User: The target is a serine/threonine protein kinase from Amycolatopsis, and the binder is a nanobody.

Target sequence: MENRTVYRAEDGEHVGYVVPAPDTRWQALTVFGYPLGGPAAFDDSVALLEAEGLAVLAERWSVKHGEDWVTCRLVETSPEAVVVQINDFGAEDFGKNLRLERPGPDVLKRV

Starting design: EVQLVESGGGLVQPGGSLRLSCAASGFRFSLSGFSWVRQAPGKGLEWIGRIDLYGDPKYNPSLKSLVTISRDNSKNTLYLQMNSLRAEDTATYYCAKERPFVRDGDNFDNLRYWGQGTTVTVSS

Folding the sequences together gives this model.
């Protein structure tokens, strides 16, 4: 089974992907391949992306920077990478951009 | 359906100022970035600038001192303030919806939905 690209009907925006998971389930992924929610029925994973796929990108995130997690916001996304801007007031690199290639939850997480 | 409607154009004297508005409907305004683009008579499109969903603007360097882009998410409205207008600023001005989370700069490939335009004439 292969990935299914999901577009929001009202504005045609790409909101992510659903990919096959065990037990006839599907995993929702953001536009940069980050897991959103858990494996679910196809229609449920598609509905999650249509409802939240863009909004979740605009939330607060944290990125592993050295040994620490610092708050950041997403500024650019593509299938291969995400660019974040450190917006943690106390961080040494406040205001700087980091490019993350296909980051997983061990590098980038929602707050 | 995505709709963008520009307003506020008209006749203005050289040295004057004008604020254009772009009213948006049919999509989540707060999750989108927007560009302003203009086209002078007989000329090609010229990118003026953009504003992202966070409210951070970027401008065409040749116009940076003359324009300010802002947004009001509570009114689903985008604004272009223009100052010190000259005859060469005579053009049709368009707003356009971007994909969120795009690279900065004048990348027309990300502008899928456009308004009808509003005409600004700078003349004595």
């Amino acid at each position: 089974m292969e990935n299914r690209t999901v577009y929001r009907a009202e504005d045609g925006e790409h909101v992510g992907y659903v990919v096959p998971a065990p037990d006839t389930r599907w995993q929702a992924l953001t536009v940069f391949g980050y897991p959103l929610g858990g494996p679910a029925a196809f229609d449920d994973s598609v509905a999650l992306l249509e409802a939240e796929g863009l909004a979740v990108l605009a939330e607060r995130w944290s990125v592993k920077h050295g040994e620490d997690w610092v708050t950041c916001r997403l500024v650019e996304t593509s299938p291969e990478a995400v660019v974040v801007q450190i917006n943690d007031f106390g961080a040494e690199d406040f205001g700087k951009n980091l490019r993350l290639e296909r980051p997983g939850p061990d590098v980038l997480k929602r707050v | 359906e995505v709709q963008l409607v520009e307003s506020g154009g008209g006749l203005v004297q050289p040295g004057g100022s004008l604020r254009l508005s772009c009213a948006a409907s049919g999509f989540r305004f707060s999750l989108s970035g927007f560009s302003w683009v203009r086209q002078a008579p007989g000329k090609g499109l010229e990118w003026i600038g953009r504003i992202d969903l966070y409210g951070d603007p970027k401008y065409n360097p040749s116009l940076k001192s003359l324009v300010t882009i802002s947004r009001d998410n509570s009114k689903n409205t985008l604004y272009l303030q223009m100052n010190s207008l000259r005859a060469e600023d005579t053009a049709t001005y368009y707003c356009a919806k971007e994909r969120p989370f795009v690279r900065d700069g004048d990348n027309f490939d990300n502008l899928r939905y456009w308004g009808q335009g509003t005409t600004v004439t700078v003349s004595s």

How does the nanobody sit?

Model: The structures and binding effects here are all computed, not measured. Numbering runs sequentially along each chain, without an antibody scheme.

In the binder's CDR3, Phe101 lies across a target helix and strand, while Pro100 and CDR1's Leu31 rest on the helix. From CDR2, Tyr54 meets the strand and Asp56 forms a salt bridge with target Arg73. Binder Lys97, Arg112 and Tyr113 engage an acidic target loop spanning Glu10 to Glu13.

User: What does Tyr54→Gln do in the binder?

Model: Tyr54 lies against target Arg73 and Leu74 and hydrogen-bonds to the Leu74 backbone. With glutamine, predicted affinity is far lower. No reliable pose emerges, perhaps because a flexible amide cannot replace the ring's broad surface.

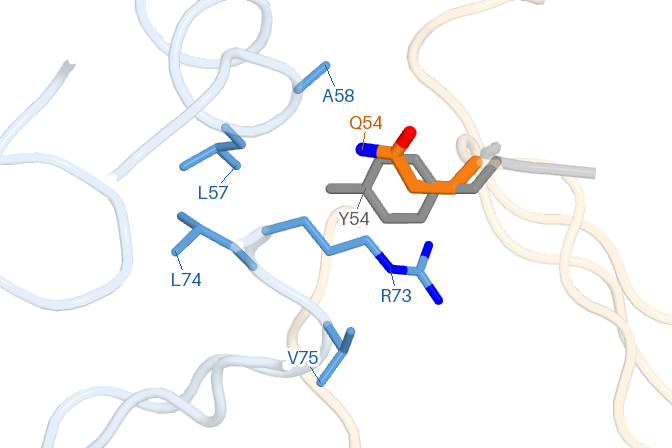
Tyr54→Gln near target Arg73 and Leu74, with the old side chain gray, the new one orange and target residues blue. Only one of the repeated predictions is pictured each time, with dashes for its possible hydrogen bonds; the text counts only contacts that most of the models share.

User: What about Arg103→Ala in CDR3?

Model: Arg103 rests against target Glu76. The modelled interaction gets stronger, and this variant becomes the working design. Alanine keeps that contact, so the long charged chain, which forms no salt bridge there, may cost more to accommodate than it contributes.

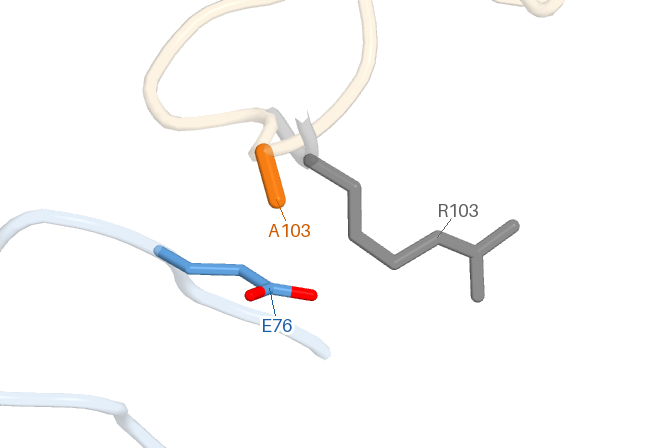
Arg103→Ala beside target Glu76.

User: With Ala103 in place, how does Tyr54→Trp fare?

Model: This enlarges the ring against target Arg73 and Leu74. Predicted affinity is lower than for the working design. Tryptophan keeps the Arg73 contact and backbone hydrogen bond but leans on target Ala58 instead of Leu74, suggesting a poorer fit along the strand.

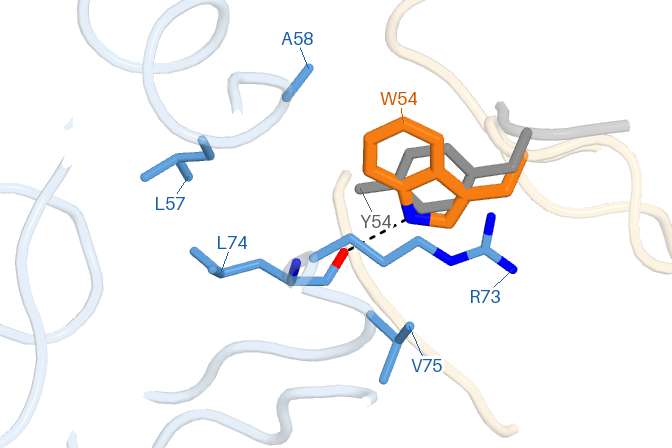
Tyr54→Trp near target Ala58, Arg73 and Leu74.

User: And Phe101→Val?

Model: Phe101 touches target Leu57, Ala58 and Leu74 through Thr77, with a hydrogen bond between its backbone and Thr77's. The modelled interaction gets much weaker. The binder cannot be placed with confidence, probably because valine is too short to span helix and strand.

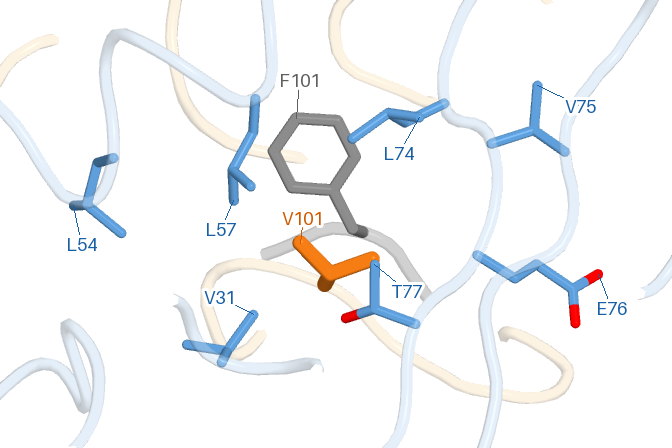
Phe101→Val among target Leu57, Leu74, Val75, Glu76 and Thr77.

User: What does Tyr54→Gln do now that Ala103 is present?

Model: It again replaces the ring lying on target Arg73 and Leu74. Predicted affinity is far lower here too, with no dependable pose. The need for the ring appears to hold with either residue at binder position 103.

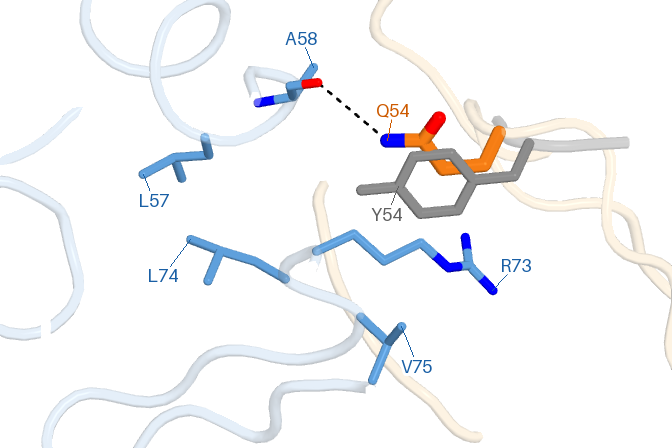
Tyr54→Gln beside target Arg73, Leu74 and Val75.

User: How about Tyr113→Pro?

Model: This CDR3 tyrosine hydrogen-bonds to the backbone of target Asp11. The swap makes the modelled interaction weaker. Proline holds no steady contact, plausibly because it has neither the reach nor a hydrogen-bond donor.

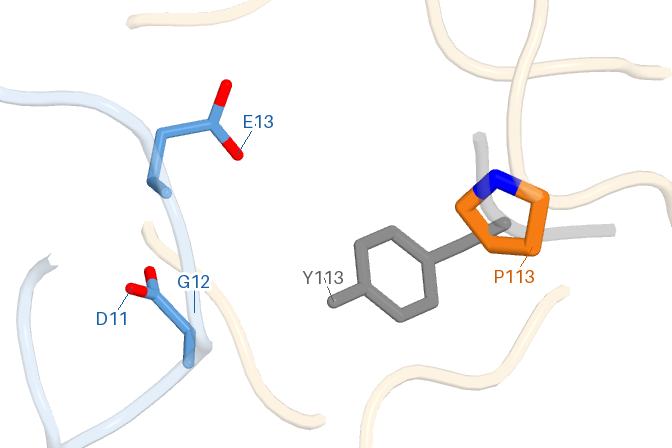
Tyr113→Pro near target Asp11, Gly12 and Glu13.

User: What happens with Arg99→Asp?

Model: Arg99, in CDR3, only grazes target Glu13. Predicted affinity is much lower with aspartate, and the pose is uncertain. So faint a contact cannot explain that, but turning a positive charge negative beside an acidic loop could cause repulsion.

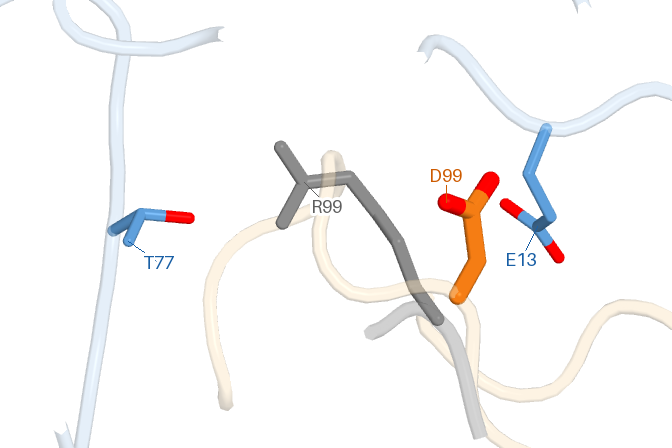
Arg99→Asp laid onto the earlier design's pose, near target Glu13 and Thr77.

User: And Tyr54→His?

Model: This shrinks the ring that meets target Arg73 and Leu74. The modelled interaction gets weaker. Histidine retains the Arg73 contact and the hydrogen bond but no longer nestles against Leu74, so it seems to cover too little of the strand.

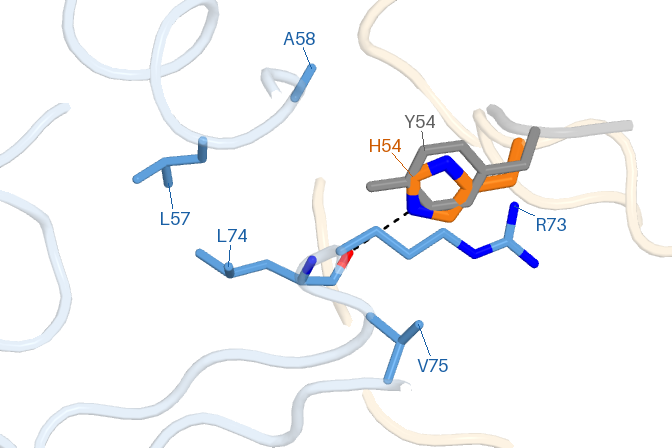
Tyr54→His beside target Arg73 and Leu74.

User: In CDR1, what does Leu31→Ser do?

Model: In the working design, Leu31 sits against Ala55 of the target helix. Serine leaves predicted affinity far lower. No trustworthy pose results, which suggests that a small polar group cannot stand in for this hydrophobic contact.

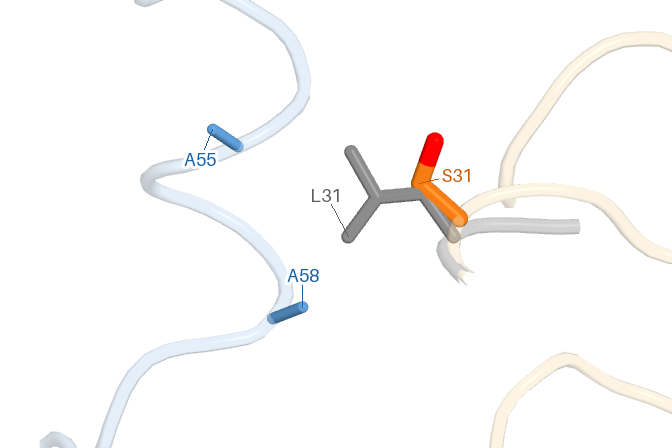
Leu31→Ser near target Ala55 and Ala58.

User: And Leu31→Thr?

Model: The same contact with target Ala55 is involved. The modelled interaction gets weaker. Threonine just brushes target Ala58, which binder Leu53 now rests against. Its extra methyl group may explain why it loses less than serine.

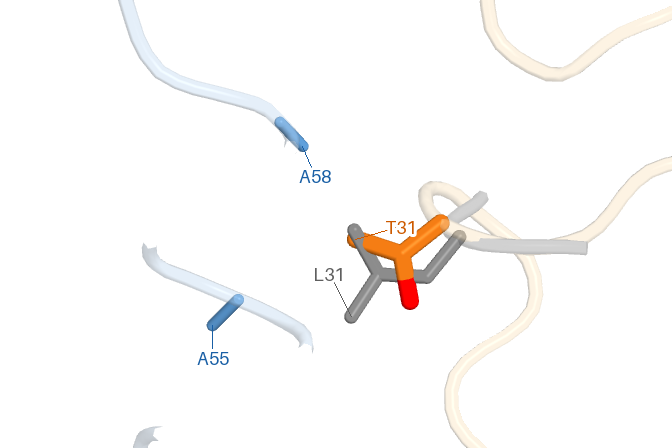
Leu31→Thr near target Ala55 and Ala58.

User: How does Tyr54→Ile compare?

Model: Tyrosine offers target Arg73 and Leu74 a flat face, plus the hydrogen bond. With isoleucine, predicted affinity is far lower, and the binder's placement is unresolved. Hydrophobicity alone seems insufficient, since only the rings able to hydrogen-bond preserve a pose here.

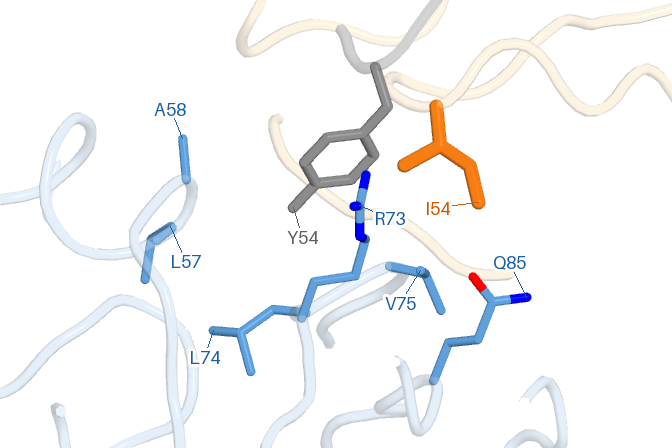
Tyr54→Ile near target Arg73, Leu74 and Val75.

User: What about Phe27→Lys in CDR1?

Model: Phe27 lightly touches target Glu10 and Asp11. The modelled interaction gets weaker. Lysine grazes only Glu10, and binder Val2 loses its contact with Asp11. Meanwhile, binder Glu1 gains a backbone hydrogen bond with Glu10, and binder Arg28 forms a salt bridge with Glu10 and lies against target Arg8. The contacts do not clearly explain the loss, though the phenylalanine may help support CDR1's shape.

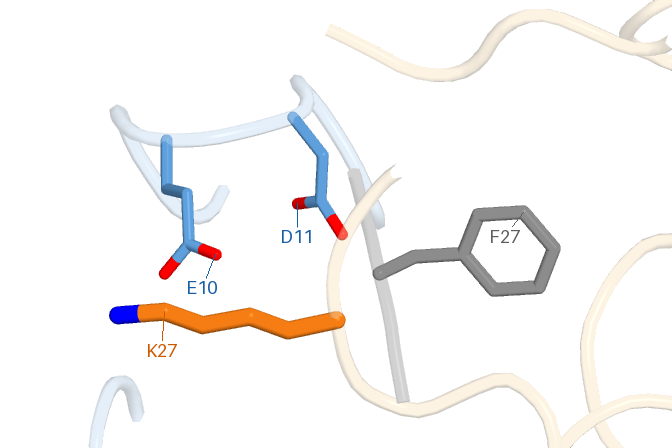
Phe27→Lys beside target Glu10 and Asp11.

User: What does Lys97→Val do?

Model: Lys97, at the base of CDR3, forms a salt bridge with target Glu13. Predicted affinity is much lower with valine. There is no reliable pose, probably because a short nonpolar group cannot pair with that carboxylate.

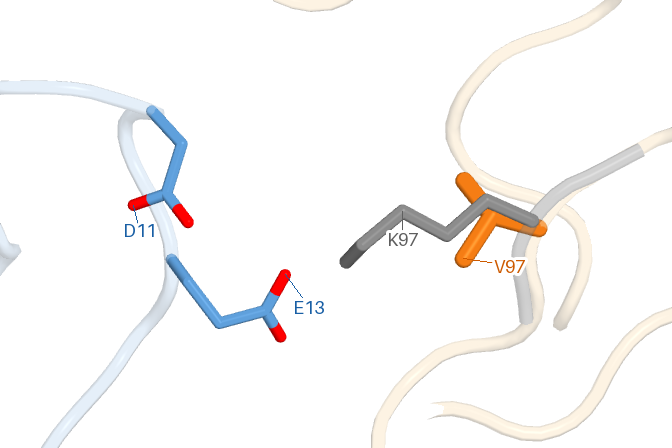
Lys97→Val near target Asp11 and Glu13.

User: And Lys97→Asn?

Model: This puts a neutral polar group in place of target Glu13's partner. The modelled interaction gets far weaker, again without a settled pose. Polarity apparently cannot substitute for charge and reach.

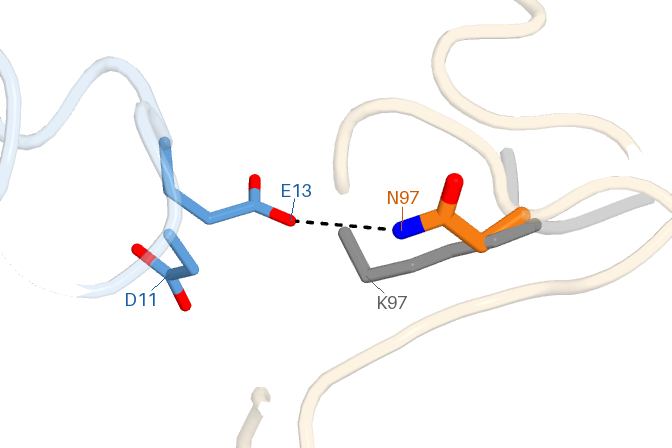
Lys97→Asn near target Asp11 and Glu13.

User: How about Lys97→Arg?

Model: The side chain that pairs with target Glu13 changes shape but stays positive. Predicted affinity is far lower, and the pose is uncertain. Charge alone therefore seems inadequate, and the bulky guanidinium group may not fit where lysine's amine does.

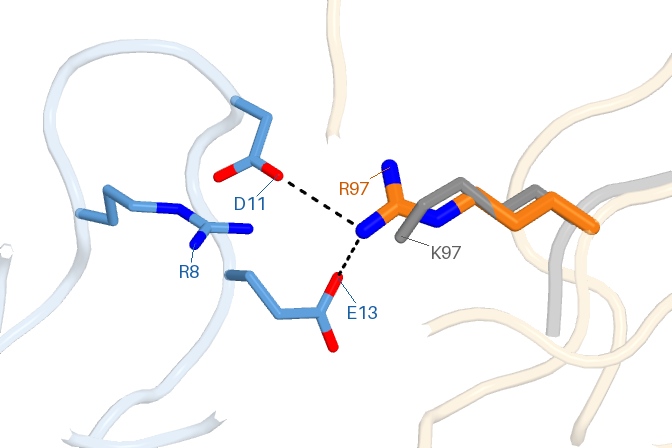
Lys97→Arg near target Arg8, Asp11 and Glu13.

User: What happens with Val102→Thr in CDR3?

Model: Val102 skims target Val75 and Glu76. Predicted affinity is higher, so Thr102 joins Ala103 in the working design. The same faint contacts remain and do not explain the gain. A hydroxyl may simply suit this edge of the interface better than a methyl.

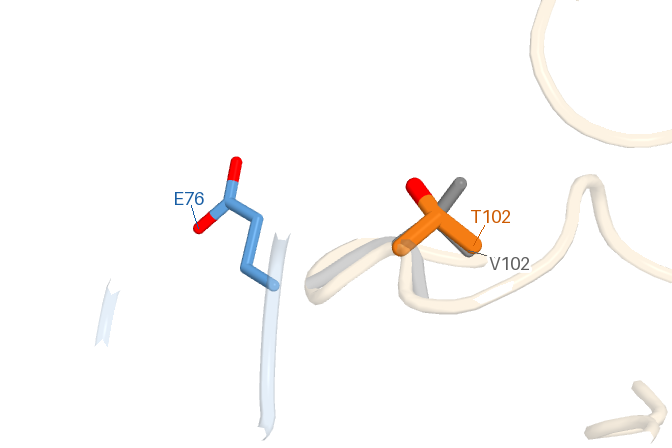
Val102→Thr beside target Glu76.

User: And Ser32→Phe in CDR1?

Model: Ser32 has no lasting contact with the target. The modelled interaction gets stronger, and the swap is carried forward. Phenylalanine settles against target Leu54, likely burying more hydrophobic surface. Elsewhere, binder Arg28 no longer sits close to the like charge of target Arg8, which may also help, while binder Arg112 loses its hydrogen bond to the backbone of target Gly12.

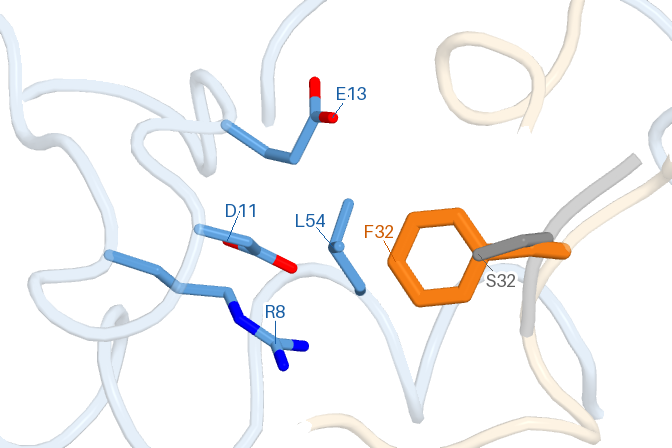
Ser32→Phe with target Leu54, Arg8, Asp11 and Glu13.

User: Which design comes out best overall?

Model: The one carrying Ser32→Phe + Val102→Thr + Arg103→Ala, whose predicted affinity is far higher than the starting design's.

Final design: EVQLVESGGGLVQPGGSLRLSCAASGFRFSLFGFSWVRQAPGKGLEWIGRIDLYGDPKYNPSLKSLVTISRDNSKNTLYLQMNSLRAEDTATYYCAKERPFTADGDNFDNLRYWGQGTTVTVSS

In its confidently modelled interface, binder Leu31, Phe32 and Pro100 gather around target Leu54. Binder Lys97 forms salt bridges with target Asp11 and Glu13, and binder Arg112 also pairs with Glu13.

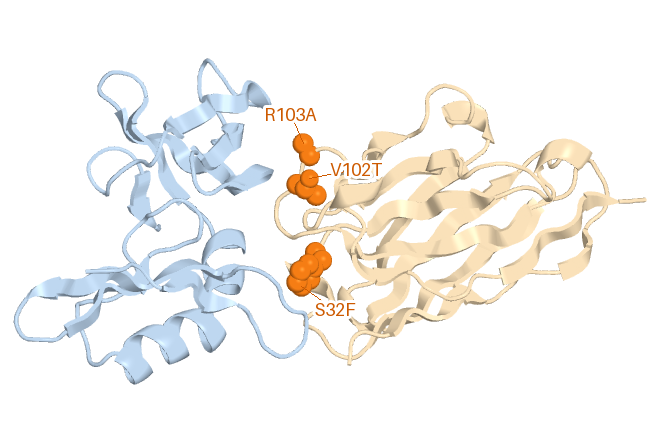
The whole final complex, with the target pale blue, the binder pale orange and side chains that differ from the start as orange spheres.

User: So what does this target want from a binder?

Model: Over the target's helix and strand, the predictions favor well-fitted hydrophobic side chains on the binder: phenylalanine at 101 spanning both, leucine at 31 and phenylalanine at 32 on the helix, and tyrosine at 54 supplying a ring and a hydrogen bond to the strand. At the acidic loop, they favor lysine specifically at binder position 97, with Arg99 and Tyr113 retained. Near target Glu76, they prefer threonine at binder position 102 and alanine at 103.

They argue against small polar residues at binder position 31, nonaromatic ones at 54, a shorter side chain at 101, a negative charge at 99 and proline at 113. Nor is a positive charge near the acidic loop enough by itself: both arginine at 97 and lysine at 27 lower predicted affinity.